Engineer: The target is a DUF3303 domain-containing protein from Pseudomonadota: MYFFAEHRHTGATCFSKDESKTVLFDNLITEANEHGVKIHQFLKCAPEHRFFFVLEAEDYQAIHNFFQQVFTLGDIEIVPAISAL

The starting antibody Fv, with heavy (HC) and light (LC) chains each numbered sequentially, is: VH: EVQLQESGPSLVKPSQTLSLTCSVTGDSVTSGEWSWIRKFPGNKLEYMGYINQNGKTLYHPSLKSRISITRDTSKNQHYLQLSSVTTEDTATYYCANRLLRYWGEGTLVTVSA VL: DIVLTQSPATLSVTPGDSVSLSCRASQSVITSLHWYQQKSHESPRLLIKYATQSLSGIPSRFSGSGSGTDFTLSINSVETEDFGMYFCQQRQGWPYTFGGGTKLEIK

A model of the two together, with the target as the first chain:
């Protein structure tokens, strides 16, 4: 299944200078396979405090486990999708 | 199988730079993401830092001013440099992949005058 | 830093005994808690990843449980080859940290 996801935080809650938090987003890349998640795209729109993901996984449980480490760093919207390509 | 092997000096003098090489061989799905760990006398383990697939590094805060992790992907090697060593840096040094699935054999480095 | 506290520090047992090793985190690591074995003169060996997931080739007598702050490594019917050090490790917080270890030794 494909999923489109967006992480969002604000300028007031920005953590770009906090290595204890930025490492968790690096972990998403490194640990994706451990959670059964394939990252097709991971795009950072840093000026807007928005990160975008195109993901593939078997089910929502895999996506939940993948994002769990970053749940407290901002809001995450997750939308199941079908590839048009 | 992935195999990692540390190489470098076993004795380093205080104030010098400790330099170690990790050679990676075999089939690896973890290429490009490497780490260094050290084990002090008394069984204390410390994750020193890593280098990501894209070359980004992150270091233990206590080491940040004196550590450098680099790589040469054409040689399947990654490197540790630790400057201004003291006797407190005496430890067994391990290279590993970032997620610590694969470990080198470890090399004891003694810092002594 | 997230402190991992392992207990007991030393566990003396007879082969055939079943044992449990504890790892407590100073704050939640969710399930990013991993167990390693280190025998004398060897490098650490990953036994259990993400609290409960056994690696291929690890004897079935090893199992992991827990989430959040309290984690357990269980060894059912200890064998003579199991004596050595056991470490937990977390990757939820930076820096990544290890517990102080539990020494499993023959009684």
């Amino acid at each position: 299944m494909y999923f489109f996801a967006e992480h969002r935080h604000t300028g007031a809650t920005c953590f770009s200078k906090d290595e204890s938090k930025t490492v968790l987003f690096d972990n998403l890349i490194t640990e994706a396979n451990e959670h059964g998640v394939k990252i097709h795209q991971f795009l950072k729109c840093a000026p807007e405090h928005r990160f975008f993901f195109v993901l593939e996984a078997e089910d929502y449980q895999a996506i939940h486990n993948f994002f769990q480490q970053v749940f407290t760093l901002g809001d995450i919207e997750i939308v199941p999708a079908i590839s048009a390509l | 199988e992935v195999q990692l092997q540390e190489s470098g000096p076993s004795l380093v003098k205080p104030s010098q730079t400790l330099s170690l090489t990790c050679s990676v061989t075999g089939d690896s799905v973890t290429s490009g993401e490497w780490s260094w760990i050290r084990k002090f006398p008394g069984n204390k383990l410390e994750y020193m830092g890593y280098i990501n697939q894209n070359g980004k590094t992150l270091y233990h805060p206590s080491l940040k001013s004196r550590i450098s992790i680099t790589r040469d992907t054409s040689k399947n090697q990654h490197y540790l440099q630790l400057s201004s060593v003291t006797t407190e840096d005496t430890a067994t040094y391990y290279c590993a992949n970032r997620l610590l699935r694969y470990w080198g054999e470890g090399t004891l480095v003694t810092v002594s005058a | 830093d997230i402190v991992l506290t392992q207990s007991p520090a030393t566990l003396s047992v007879t082969p055939g005994d079943s044992v449990s090793l504890s790892c407590r985190a100073s704050q939640s690591v969710i399930t990013s808690l991993h167990w390693y074995q280190q025998k004398s003169h060897e490098s650490p060996r990953l036994l259990i990843k993400y609290a409960t997931q056994s690696l291929s080739g690890i004897p079935s007598r090893f199992s992991g449980s827990g989430s959040g702050t309290d984690f357990t490594l269980s060894i059912n019917s200890v064998e003579t080859e199991d004596f050595g050090m056991y470490f937990c490790q977390q990757r939820q917080g930076w820096p990544y940290t290890f517990g102080g270890g539990t020494k499993l030794e023959i009684k």

Analyst: All structures and effects here come from computational prediction rather than measurement.

Engineer: HC Glu33 hydrogen-bonds to target Thr30, and HC Arg98 to target Asn27 and Thr30. What do HC E33I and R98N do to binding?

Analyst: They are predicted to impair it. Neither replacement keeps those bonds, which probably outweighs the new contacts HC Tyr50 makes with target Asp26.

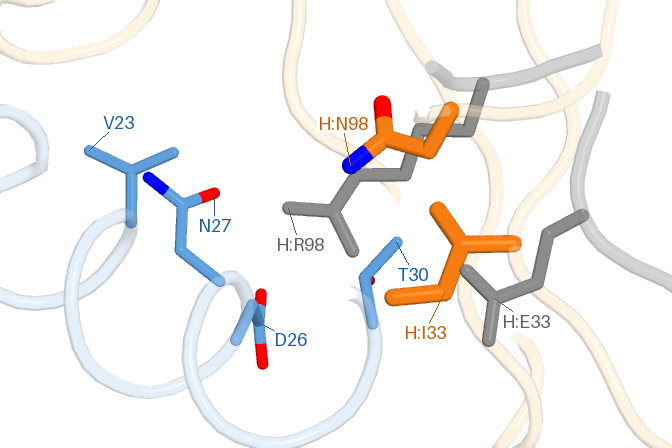
HC E33I and R98N near target Asp26, Asn27 and Thr30, with old side chains gray, new ones orange and target residues blue. Each close-up shows one of several predicted models, with close polar atoms joined by dashes; only those that persist from model to model count as bonds in the text.

Engineer: Rate HC N52A with L99Y. HC Asn52 has no stable contact, while HC Leu99 rests against target Thr30, Glu31 and Glu34.

Analyst: Very harmful, the prediction says. No reliable pose emerges. Tyrosine may crowd the leucine's site, but there are no contacts to check that against.

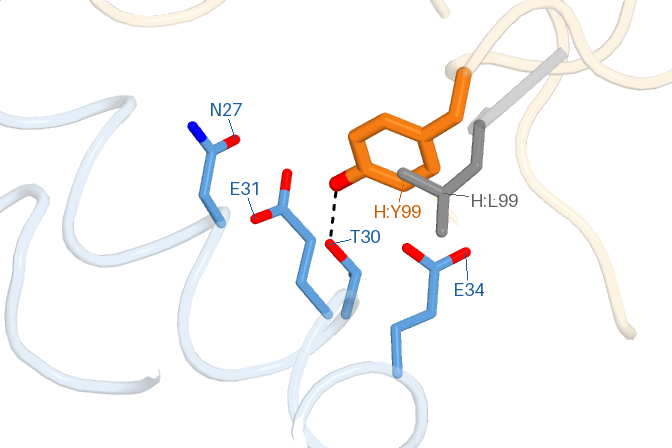
HC L99Y beside target Thr30, Glu31 and Glu34.

Engineer: HC Tyr50 packs against target Val23. Does HC Y50R, with N52S at that same noncontacting asparagine, gain or lose affinity?

Analyst: It is predicted to lose affinity. HC Arg50 bonds to target Asn27, but HC Arg98 and LC Arg91 lose their hydrogen bonds to the target. The extra arginine may disrupt a polar network that is already occupied.

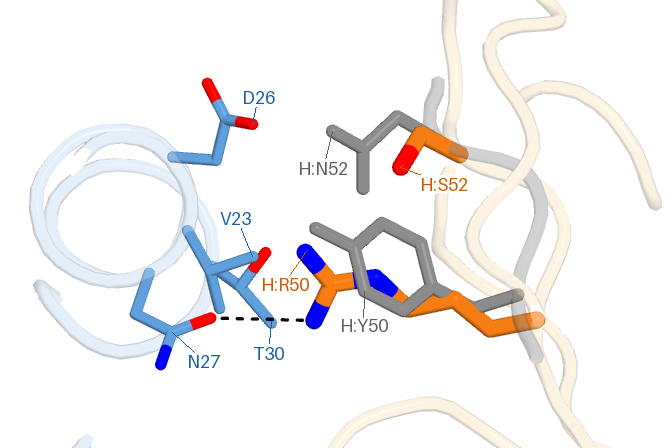
HC Y50R and N52S with target Val23, Asp26, Asn27 and Thr30.

Engineer: Classify LC Y50H with W94V. LC Tyr50 hydrogen-bonds to target Glu31 and lies against Glu34 and His35; LC Trp94 touches target Val23.

Analyst: Predicted binding is increased, so this candidate becomes the template. LC His50 still packs against target Glu34 and His35, and LC Val94 meets both Ser20 and Val23. The bonds to target Glu31 disappear, so improved fit, perhaps from the compact valine, may compensate.

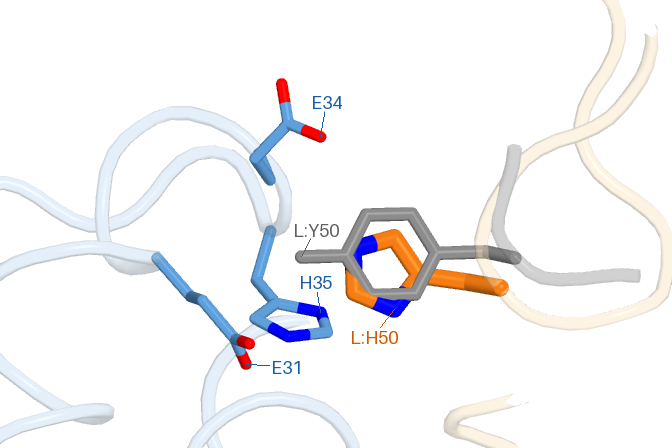
LC Y50H beside target Glu31, Glu34 and His35.

Engineer: Are HC L99D and LC Q53K expected to enhance or reduce affinity? HC Leu99 now covers target Thr30 and Glu34, and LC Gln53 grazes Glu34.

Analyst: They are expected to reduce it sharply, with no dependable pose. Aspartate would replace a nonpolar contact with negative charge near the target's glutamates, a plausible liability.

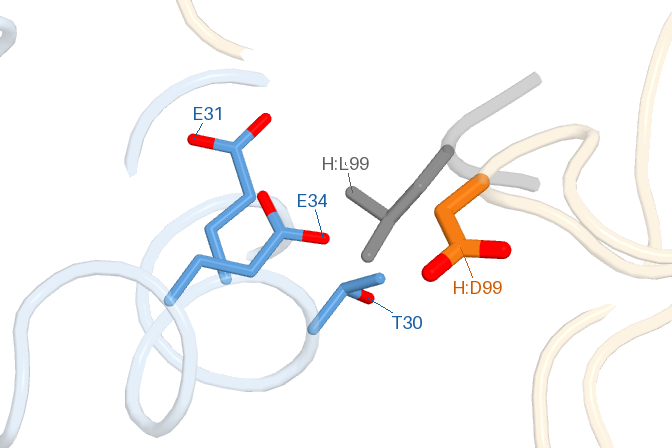
HC L99D near target Thr30, Glu31 and Glu34.

Engineer: HC Arg98 bonds to target Asn27, and LC framework Lys49 forms a salt bridge with target Glu34. How do HC R98Y and LC K49N affect binding?

Analyst: They impair it badly in the prediction. Both replacements hydrogen-bond to the same partners, but the salt bridge goes, as does LC Val94's contact with target Val23. Removing two positive charges probably suits this acidic surface poorly.

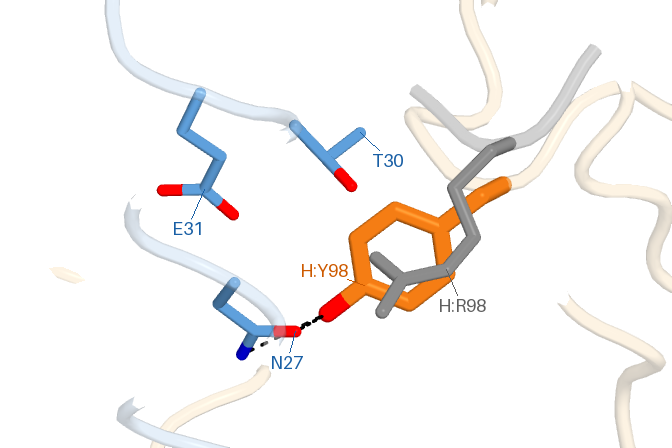
HC R98Y with target Asn27, Thr30 and Glu31.

Engineer: Rate the reversion LC H50Y together with LC Q92Y. The histidine packs against target Glu34 and His35; the glutamine only brushes target Leu24 and Gln69.

Analyst: Beneficial, as modelled, and both enter the template. LC Tyr50 regains its bond to target Glu31, and LC Tyr92 settles against Leu24 and Gln69. Its ring plausibly covers that partly hydrophobic patch better, though either substitution could contribute.

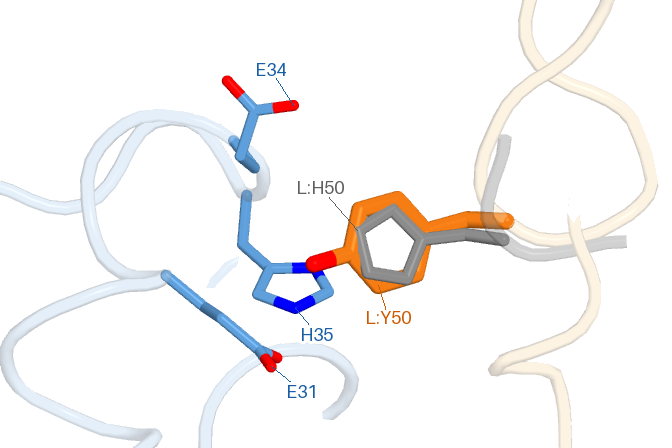
LC H50Y beside target Glu31, Glu34 and His35.

Engineer: Assess HC L99W with LC Y50R. The leucine contacts target Thr30 and Glu34; the tyrosine contacts target Glu31, Glu34 and His35.

Analyst: A large loss of affinity is predicted, and the pose becomes uncertain. Arginine might seem suited to the glutamates, but it removes a packing ring, and tryptophan may be too bulky.

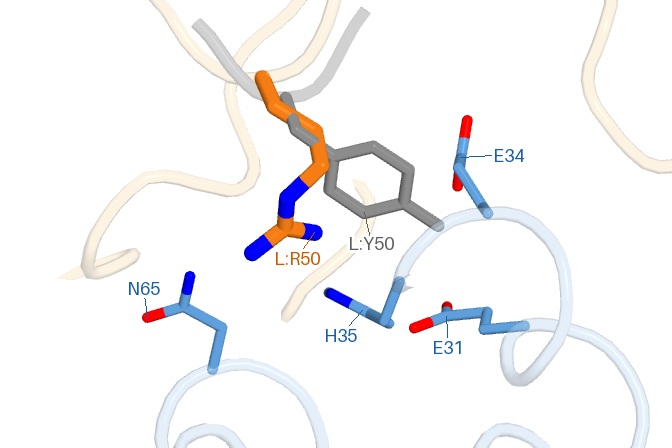
LC Y50R with target Glu31, Glu34, His35 and Asn65.

Engineer: Classify HC E33N with K56H. HC Glu33 bonds to target Thr30, and HC Lys56 pairs with target Asp26.

Analyst: Computed binding is greatly decreased. The pose shifts: HC Asn33 bonds to target Asn27 and Glu31, and HC His56 lies against Glu19. The new bonds apparently cannot replace the salt bridge and HC Leu58's lost packing against target Glu19 and Val23.

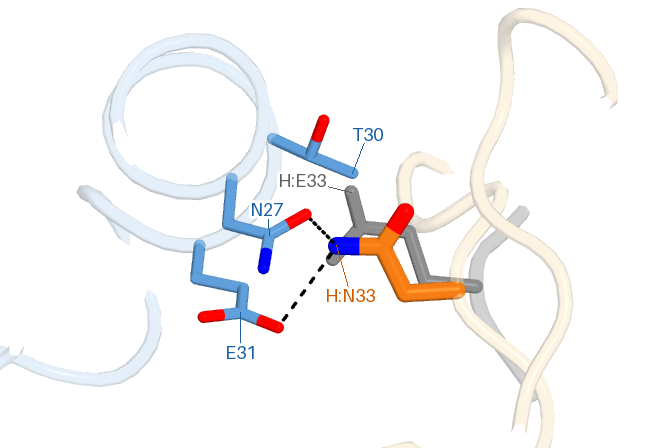
HC E33N near target Asn27, Thr30 and Glu31, with the old binder overlaid on the new pose.

Engineer: Is HC L99N with LC Y92A enhancing or reducing? The leucine sits against target Thr30 and Glu34, the tyrosine against target Leu24 and Gln69.

Analyst: It is expected to be strongly reducing, and no convincing pose is found. Giving up nonpolar surface at two sites together is the likely problem.

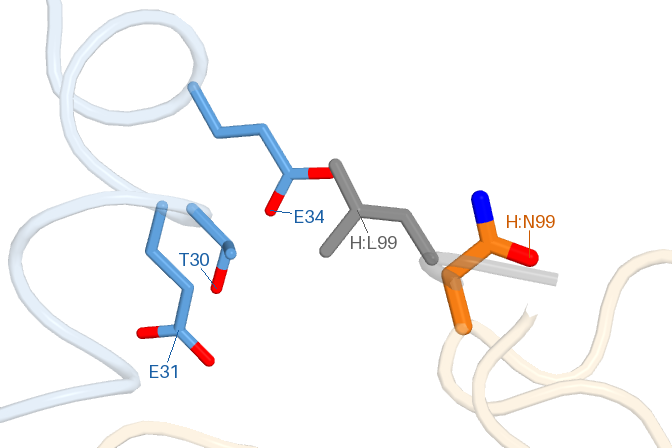
HC L99N beside target Thr30, Glu31 and Glu34.

Engineer: And HC E33Y with LC I30L? HC Glu33 has its bond to target Thr30, while LC Ile30 touches target Gln68 and Gln69.

Analyst: They severely impair predicted binding, leaving the placement unresolved. Like isoleucine and asparagine, tyrosine may fail to reproduce the glutamate's bond, although LC Leu30 could also matter.

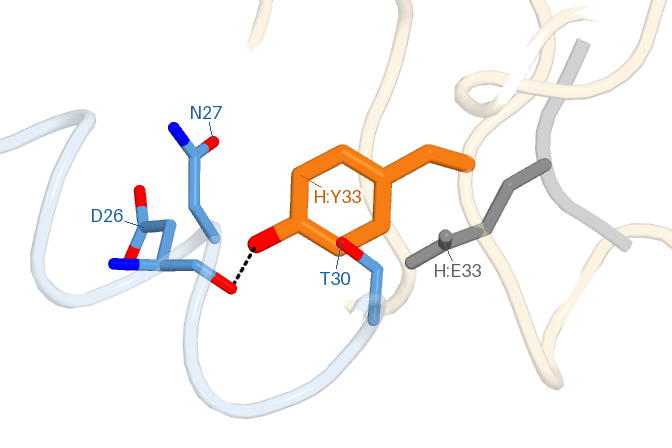
HC E33Y near target Asp26, Asn27 and Thr30.

Engineer: Rate LC K49W with Y50I. The lysine pairs with target Glu34; the tyrosine bonds to target Glu31 and packs against Glu34 and His35.

Analyst: Most likely very harmful, by the prediction. LC Trp49 merely rests against target Glu34, and LC Ile50 keeps only His35. Hydrophobic contact seems a poor exchange for a salt bridge and a hydrogen bond.

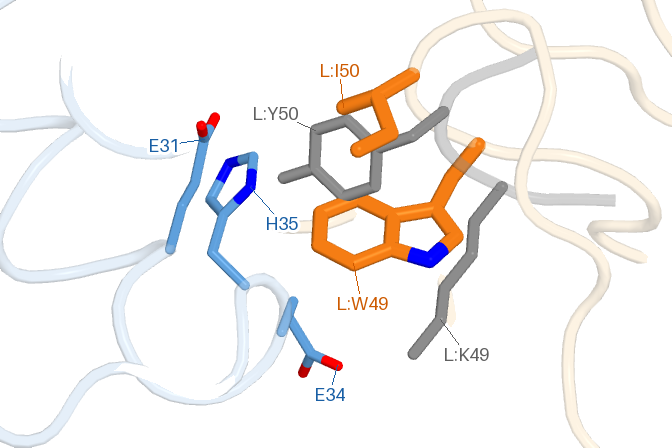
LC K49W and Y50I with target Glu31, Glu34 and His35.

Engineer: Does LC Y50H with Q53N gain or lose affinity? It replaces that same tyrosine and shortens the glutamine grazing target Glu34.

Analyst: Likely neither; predicted affinity holds, and the template stays. LC His50 keeps the packing and bonds to target Glu34 instead of Glu31, while LC Asn53 remains peripheral. Either polar ring appears to serve.

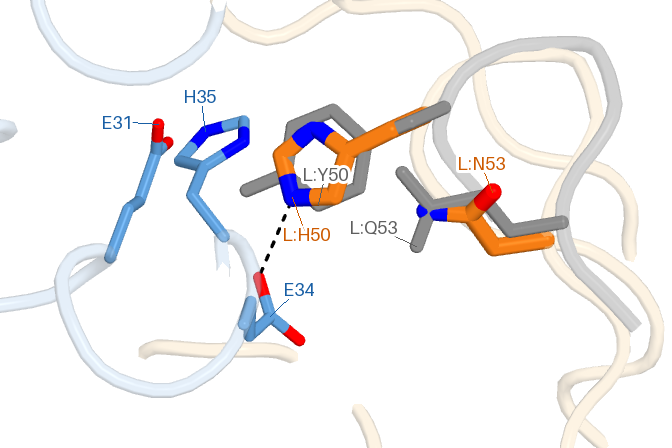
LC Y50H and Q53N with target Glu31, Glu34 and His35.

Engineer: Classify HC R98Y with L99D. The arginine contacts target Asn27 and Thr30, the leucine target Thr30 and Glu34.

Analyst: Predicted binding is steeply decreased, without a trustworthy pose. The HC CDR3 loop trades positive charge for negative beside an acidic helix, which probably repels it.

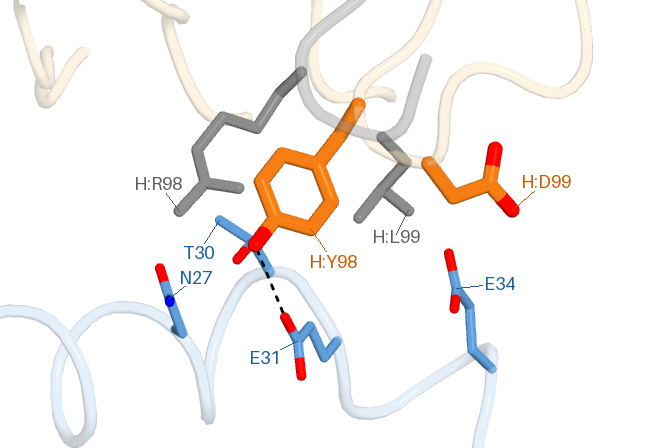
HC R98Y and L99D near target Asn27, Thr30, Glu31 and Glu34.

Engineer: What is expected of LC Y50H with Y96F? LC Tyr50 still bonds to target Glu31, and LC Tyr96 only skims target Val23 and Asn27.

Analyst: They are expected to enhance affinity, and the template takes both. LC His50 bonds to target Glu34, LC Phe96 and HC Tyr50 pack against target Val23, and LC Arg91 regains a backbone hydrogen bond with target Asn27. Since the previous histidine candidate was neutral, losing the hydroxyl beside Val23 may be what helps, though Y96F is never tested alone.

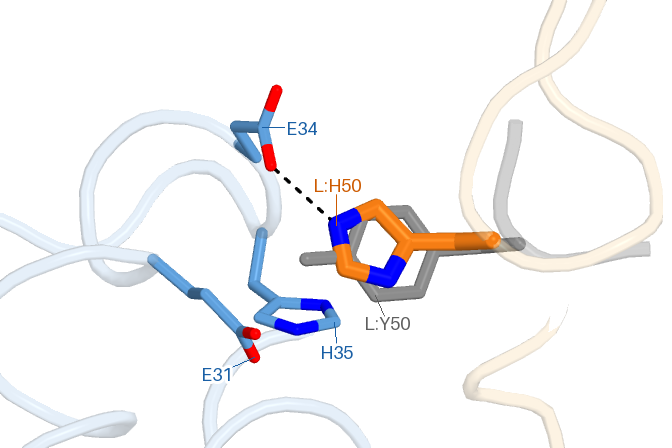
LC Y50H beside target Glu31, Glu34 and His35.

Engineer: LC Ile30 contacts target Gln68 and Gln69, and LC Val94 target Ser20 and Val23. What about LC I30V with V94Q?

Analyst: They impair binding as modelled. LC Val30 no longer packs against target Gln69, and LC Gln94 makes only glancing contacts. A shorter side chain and a more polar one probably loosen the fit.

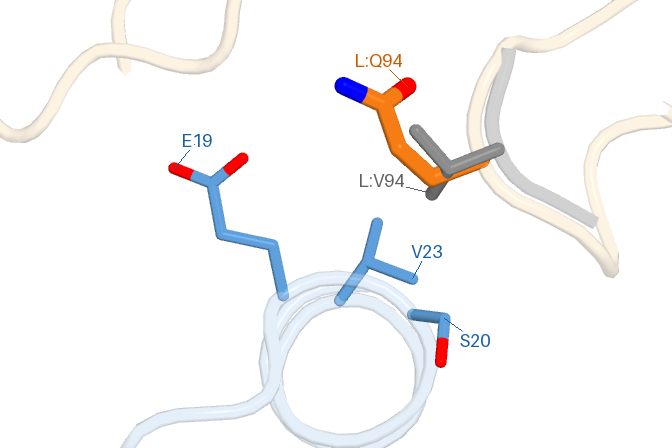
LC V94Q near target Glu19, Ser20 and Val23.

Engineer: Rate HC N52Q with LC Y92E. The asparagine grazes target Asp26; the tyrosine covers target Leu24 and Gln69.

Analyst: Predicted to be very harmful. HC Gln52 packs against target Asp26, but LC Glu92 hardly reaches Leu24 or Gln69, and packing at target Val23 and His35 thins. A carboxylate is probably a poor partner for leucine.

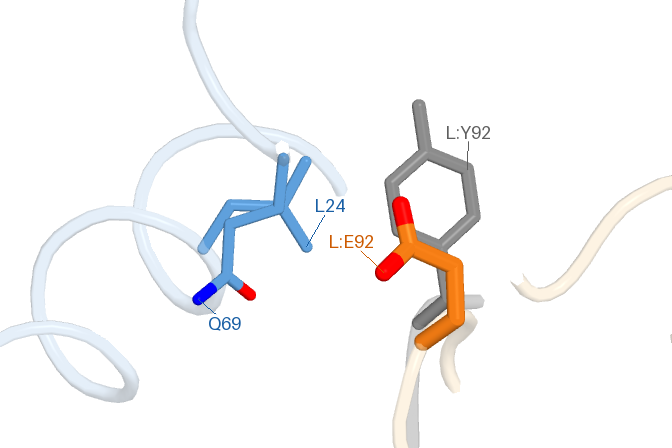
LC Y92E with target Leu24 and Gln69.

Engineer: Which candidate is best overall?

Analyst: The template carrying LC Y50H, Q92Y, W94V and Y96F, with HC unchanged. It has a confidently modelled interface and is predicted to bind far better than the start: VH: EVQLQESGPSLVKPSQTLSLTCSVTGDSVTSGEWSWIRKFPGNKLEYMGYINQNGKTLYHPSLKSRISITRDTSKNQHYLQLSSVTTEDTATYYCANRLLRYWGEGTLVTVSA VL: DIVLTQSPATLSVTPGDSVSLSCRASQSVITSLHWYQQKSHESPRLLIKHATQSLSGIPSRFSGSGSGTDFTLSINSVETEDFGMYFCQQRYGVPFTFGGGTKLEIK

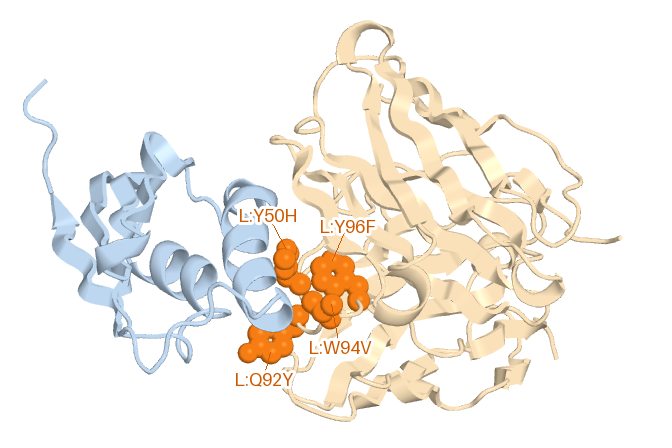
The final complex, with the target pale blue, the binder pale orange and side chains differing from the start as orange spheres.

Engineer: What does this target want from a binder?

Analyst: The predictions favor positive charges facing its acidic helical surface: HC Lys64, HC Lys56 and LC Lys49 opposite target Glu19, Asp26 and Glu34, respectively. They favor hydrogen bonds from HC Glu33 to target Thr30, and from HC Arg98 and LC Arg91 to target Asn27.

Around target Val23 they prefer close packing from HC Tyr50, HC Leu58, LC Val94 and LC Phe96. LC Tyr92 suits target Leu24 and Gln69, LC Ile30 suits target Gln68 and Gln69, and LC position 50 takes histidine or tyrosine against target Glu34 and His35.

Keep HC Leu99, since every candidate replacing it, whether with an aromatic or a polar residue, loses its predicted pose. Avoid added acidic residues, broken salt bridges and polar replacements at nonpolar contacts. All substitutions come in pairs, so these individual preferences remain inferences.